A minibinder for an antibiotic biosynthesis monooxygenase

Our target is an antibiotic biosynthesis monooxygenase from Actinomycetes, or possibly one domain of it.

Here is the target sequence: MIILINRFTVTGPADQFEQVFVGTSEFFRRAPGHLRNRLLKVSDAPTAYVNIAEWSDMESLQKAIRQPEFDPHAQQLRALATAEPTVCEVVGEWFGEQA

And here is the starting design, a 92-residue minibinder: SKETEKELEPYKGVDPNSVMIEAQYWIYRLRKLFPNDPLLKELFELAKQLKKHARGNEPSDTKIAYDLYQKIKKKVKKELKAKGVPGADDDN

The site combines helices and strands. The target's helical side offers hydrophobic M58, L61 and I65 among polar and charged E59, Q62, R66 and R78. Beside them runs a strand carrying E84, P85 and V87, followed by E89 in a loop. The binder meets this surface mainly with its second helix, and its Q24 hydrogen bonds to the strand's backbone.

Every effect on binding here is a computational judgment of a modelled structure, and nothing is measured. Each step makes one or more substitutions in the running best, and they carry forward only if the variant scores above it.

Step 1. We begin with K78E, a charge reversal in the binder's fourth helix, where the lysine has no lasting contact with the target. Predicted binding is about the same, so the starting design stays. The glutamate finds no partner either, and the position probably lies too far from the interface for its charge to matter.

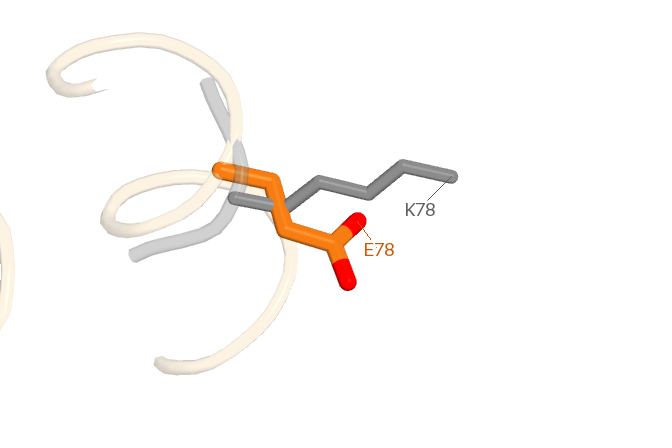
Binder substitution K78E, with the old side chain gray and the new one orange; target residues, blue in these close-ups, are too distant to be drawn here. These views use one predicted model apiece and draw its polar contacts as dashes; the text follows the consensus of the predictions, so the two can differ.

Step 2. Y28S replaces a tyrosine in the binder's second helix that rests against the target's M58 and E89. The variant scores level with the running best. Serine only grazes M58, which suggests that the ring's contacts are dispensable in this design.

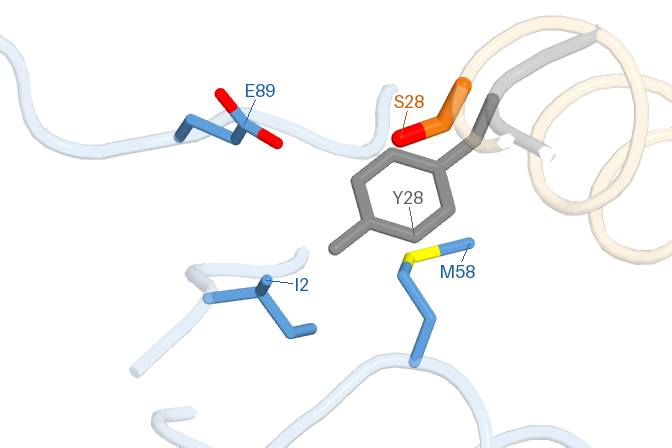
Binder substitution Y28S, with target I2, M58 and E89.

Step 3. Now D15K, E22T and R55E come together. The old binder residues each form a salt bridge, with the target's R78, R66 and E84 respectively. Predicted binding hardly moves, and none is kept. The new lysine pairs with target D71, the threonine retains a hydrogen bond to Q62, and the glutamate sits near the like charge of E84. Gains may offset losses, or these salt bridges may simply contribute little.

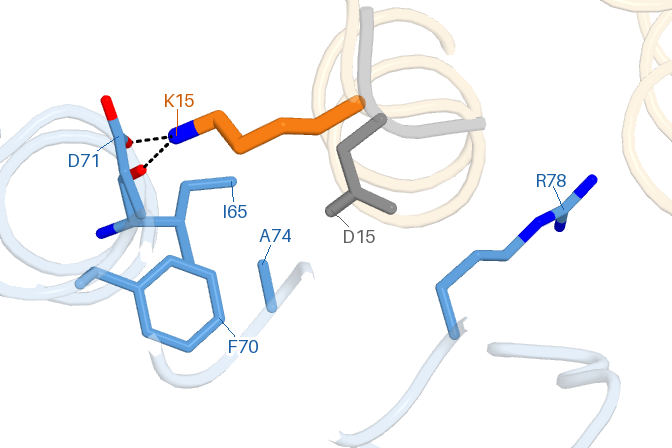
Binder substitution D15K, with target I65, F70, D71, A74 and R78.

Step 4. N17A changes an asparagine early in the binder's second helix, lying against target P85. Predicted binding is stronger, and this becomes the running best. Alanine still meets P85, while binder D15 gains contact with target A74 and binder I21 with target L4. A small, nonpolar, helix-friendly residue plausibly lets the surfaces settle together.

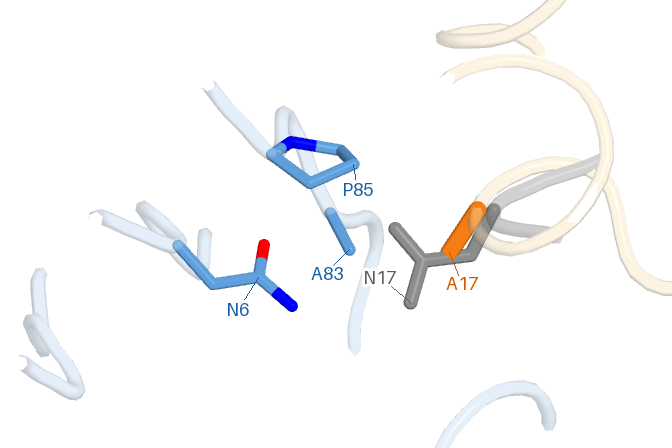
Binder substitution N17A, with target N6, A83 and P85.

Step 5. Next are P16Q, Y25H and N57W. The binder's proline leans on target R78, its tyrosine covers M58, E59 and Q62, and its loop asparagine brushes T82. This variant scores far below the running best. Glutamine has no steady partner, histidine keeps M58 and Q62 but loses E59, and tryptophan lies against T82. Losing the proline or shrinking the aromatic ring could be costly, but we cannot separate the three effects.

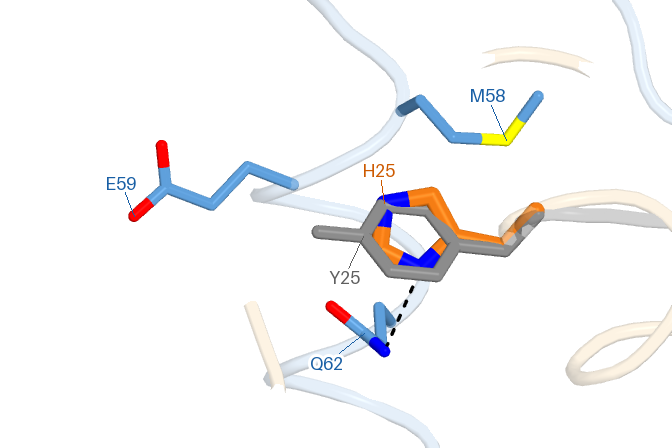
Binder substitution Y25H, with target M58, E59 and Q62.

Step 6. M20A shortens a second-helix methionine that lies across the target's E84 and P85. There is no real change in predicted binding, and methionine stays. Alanine still reaches P85, and binder R55 now rests against E84, perhaps making up for the missing side chain.

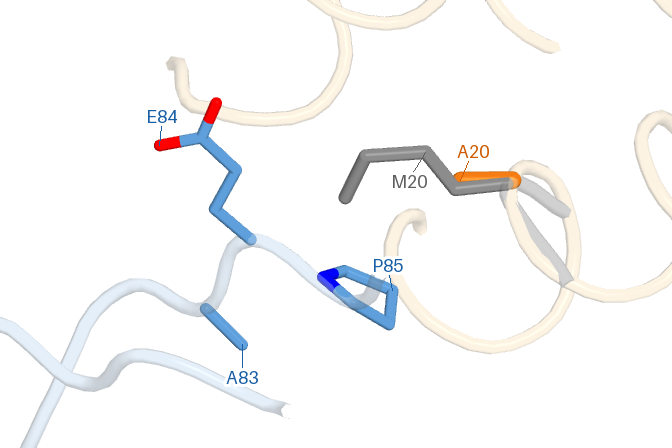
Binder substitution M20A, with target A83, E84 and P85.

Step 7. In the same helix, S18T adds a methyl group to a serine that lightly touches target I65 and F70. The two designs score about alike. Threonine touches those residues just as lightly, so the methyl seems to add little, and a hydrogen bond gained between binder Y25 and target Q62 brings no evident benefit.

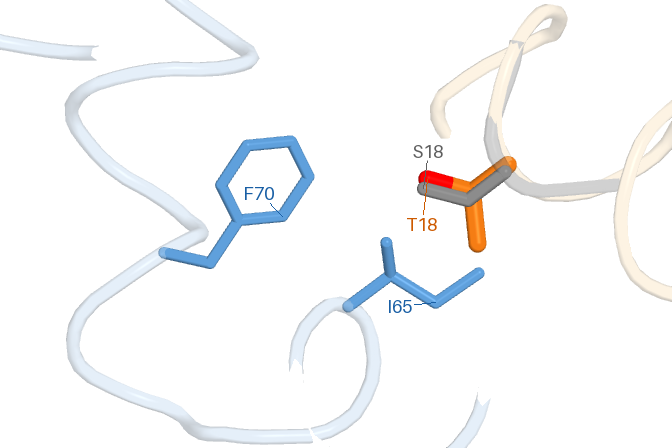
Binder substitution S18T, with target I65 and F70.

Step 8. Consider S18F, I21L and N92T. The serine skims target I65 and F70, the isoleucine nestles among L4, L61, I65, P85 and V87, and the terminal asparagine grazes Q62 and R66. Predicted binding is essentially unchanged, so all three are left behind. Phenylalanine presses against I65 and R66, leucine retains only I65 and P85, and threonine brushes R66. Binder D15 and P16 also lose their contacts with target R78, so the changes may cancel.

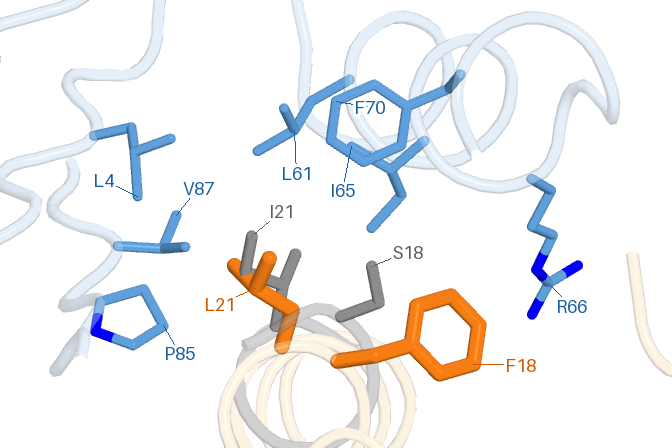
Binder substitutions I21L and S18F, with target L4, L61, I65, R66, F70, P85 and V87.

Step 9. P16Y exchanges the proline at the start of the binder's second helix, which rests on target R78. Predicted binding is weaker, and proline stays. Tyrosine, like glutamine earlier, makes no stable target contact. Yet step 8 loses the same R78 contact without a net penalty, so proline may matter more for shaping the start of the helix.

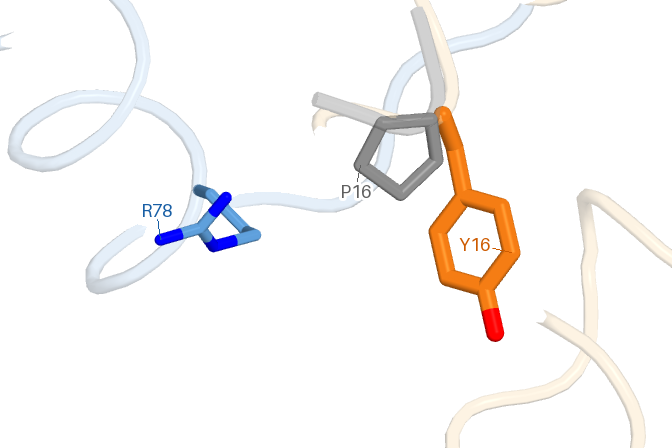
Binder substitution P16Y, with target R78.

Step 10. At the binder's C terminus, N92R replaces an asparagine in faint contact with target Q62 and R66. The result is a near tie with the running best. Arginine stays equally peripheral, as we might expect at a flexible chain end. Binder K12 and N57 pick up contacts with target R78, to no apparent advantage.

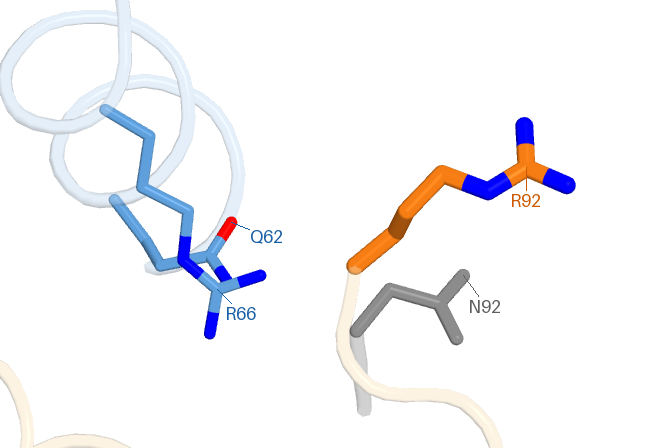
Binder substitution N92R, with target Q62 and R66.

Step 11. G56T puts a side chain in the loop after the binder's third helix, where glycine has no persistent target contact. It scores above the running best and is carried forward with N17A. Threonine itself only skims target T82. However, binder R55 now lies against target E84 and binder N57 hydrogen bonds to the backbone of target A81, while binder P16 leaves R78. Replacing flexible glycine may steady the loop and position its neighbours along the strand.

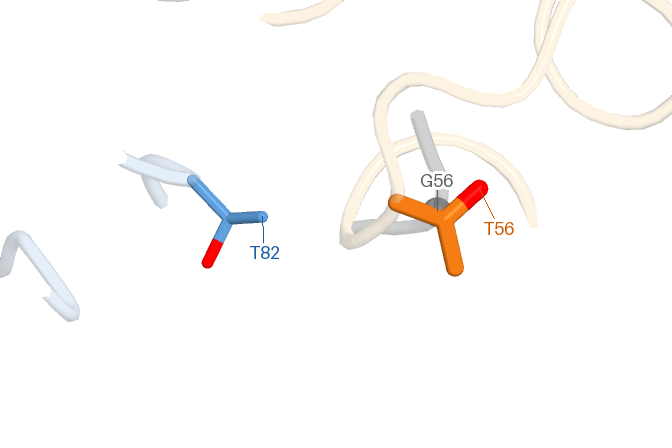
Binder substitution G56T, with target T82.

Step 12. D91N removes a charge from the binder's tail, where aspartate makes backbone hydrogen bonds with target Q62 and R66. Predicted binding holds steady, and aspartate is retained. Asparagine bonds to Q62 alone, and binder K73 comes near the like charge of target R66. The tail's exact arrangement appears to matter little.

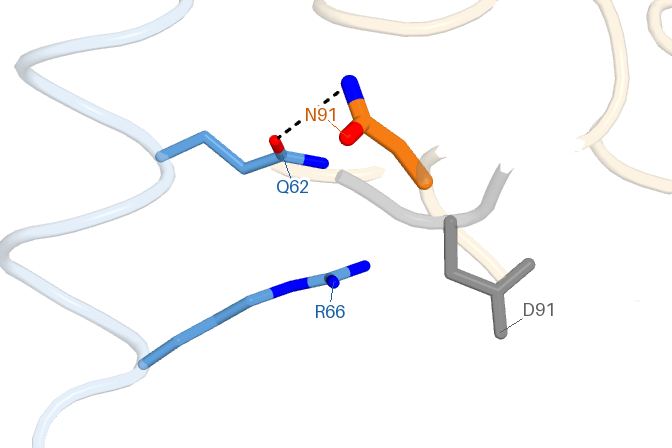
Binder substitution D91N, with target Q62 and R66.

Step 13. Here I21L comes with L50T and A54G, both in the binder's third helix. The isoleucine contacts target L4, L61, I65, P85 and V87, L50 has no regular target partner, and A54 just reaches target A83. Predicted binding is stronger, and all three join the running best. The new leucine keeps I65 and P85, while threonine and glycine add no contacts. Further along, binder Y28 shifts from target E89 to E59, with a hydrogen bond, and binder R31 forms a salt bridge with E89. Binder Q24 loses its packing against V87. The helix may be seated differently, but no single substitution can take the credit, and I21L was also part of a neutral combination in step 8.

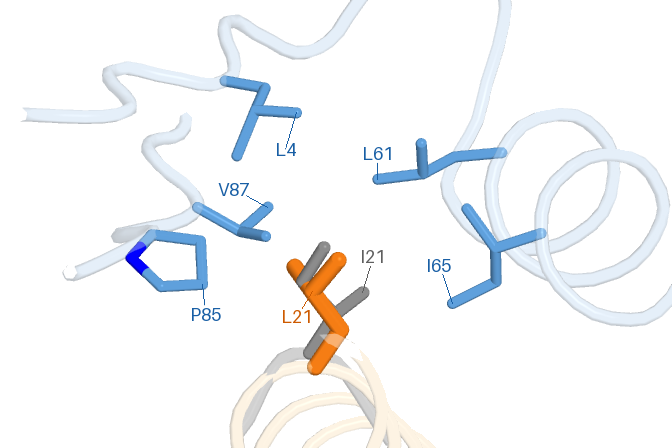
Binder substitution I21L, with target L4, L61, I65, P85 and V87.

Step 14. E22F replaces a second-helix glutamate that hydrogen bonds to target Q62 and pairs with R66. The variant scores on a par with the running best, so glutamate stays. Phenylalanine lies against I65 and R66, possibly trading polar interactions for comparable packing. The links from binder Y28 to E59 and R31 to E89 disappear, which cautions us against using them to explain the previous step.

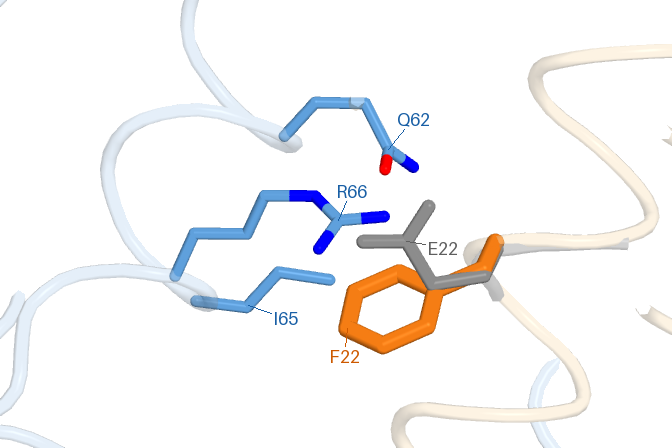
Binder substitution E22F, with target Q62, I65 and R66.

Step 15. With A17L we return to the binder alanine facing target P85. This scores below the running best, and alanine remains. Leucine still touches P85, and binder Q24 regains packing against V87, so the contacts alone do not explain the drop. Since alanine outscores both asparagine and leucine, limited room is a reasonable inference.

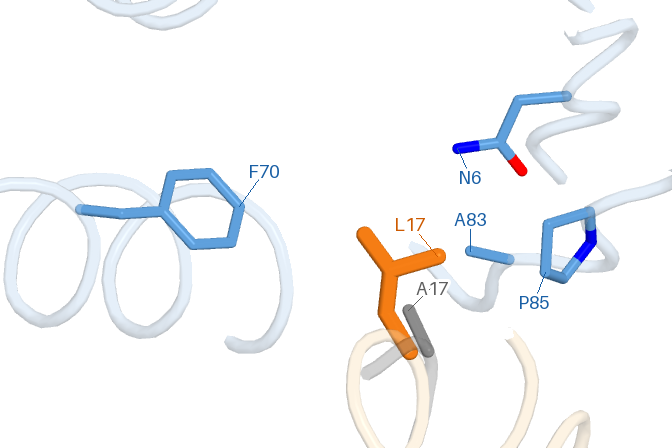
Binder substitution A17L, with target N6, F70, A83 and P85.

Step 16. K51R changes a lysine in the binder's third helix that hydrogen bonds to target T86. Predicted binding is much the same, and lysine is kept. Arginine instead lies against target E84 and forms a salt bridge with it, apparently exchanging one polar interaction for another of similar worth.

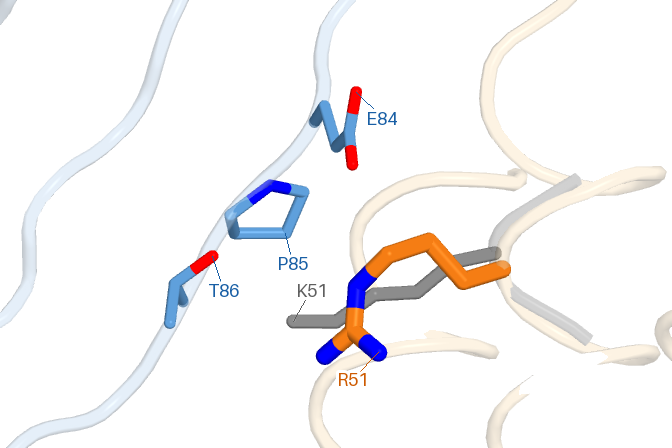
Binder substitution K51R, with target E84, P85 and T86.

The best design overall is the one from step 13, carrying N17A, I21L, L50T, A54G and G56T. Its predicted binding is far stronger than the starting design's, and its interface is modelled with confidence.

Here is its sequence: SKETEKELEPYKGVDPASVMLEAQYWIYRLRKLFPNDPLLKELFELAKQTKKHGRTNEPSDTKIAYDLYQKIKKKVKKELKAKGVPGADDDN

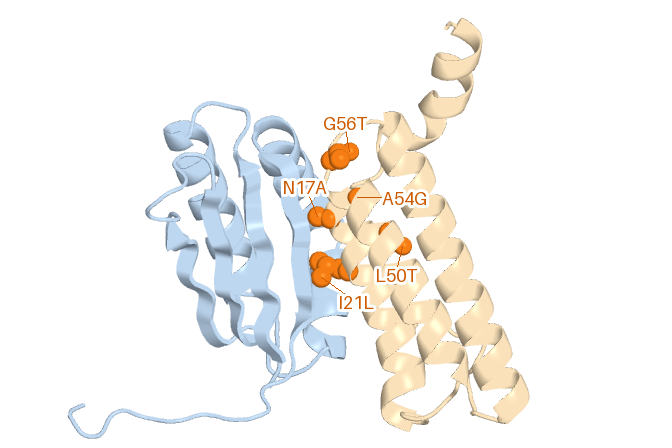
The whole final complex, with the target pale blue, the binder pale orange and side chains that differ from the start as orange spheres.

So what does this target want from a binder? The predictions favor a helix that bridges its helical side and its strand. On the binder, that means proline at 16, a small alanine at 17 against target P85, and an aliphatic residue at 21, leucine in the best design, against I65 and P85. Binder Q24 hydrogen bonds to the backbone of P85 and V87, and aromatic Y25 covers M58, E59 and Q62, although neither is tested on its own. The predictions also favor threonine over glycine at binder position 56, with neighbouring R55 and N57 engaging the target's strand.

The surrounding salt bridges, from binder D15, E22, R31, K32 and R55 to target R78, R66, E89, E59 and E84 respectively, complement the site's charges, but those tested appear replaceable. Binder positions 18, 20, 28 and 51 and the tail also tolerate the changes tried. What the predictions advise against is a bulky side chain at 17, tyrosine in place of the proline at 16, and the combination of P16Q, Y25H and N57W.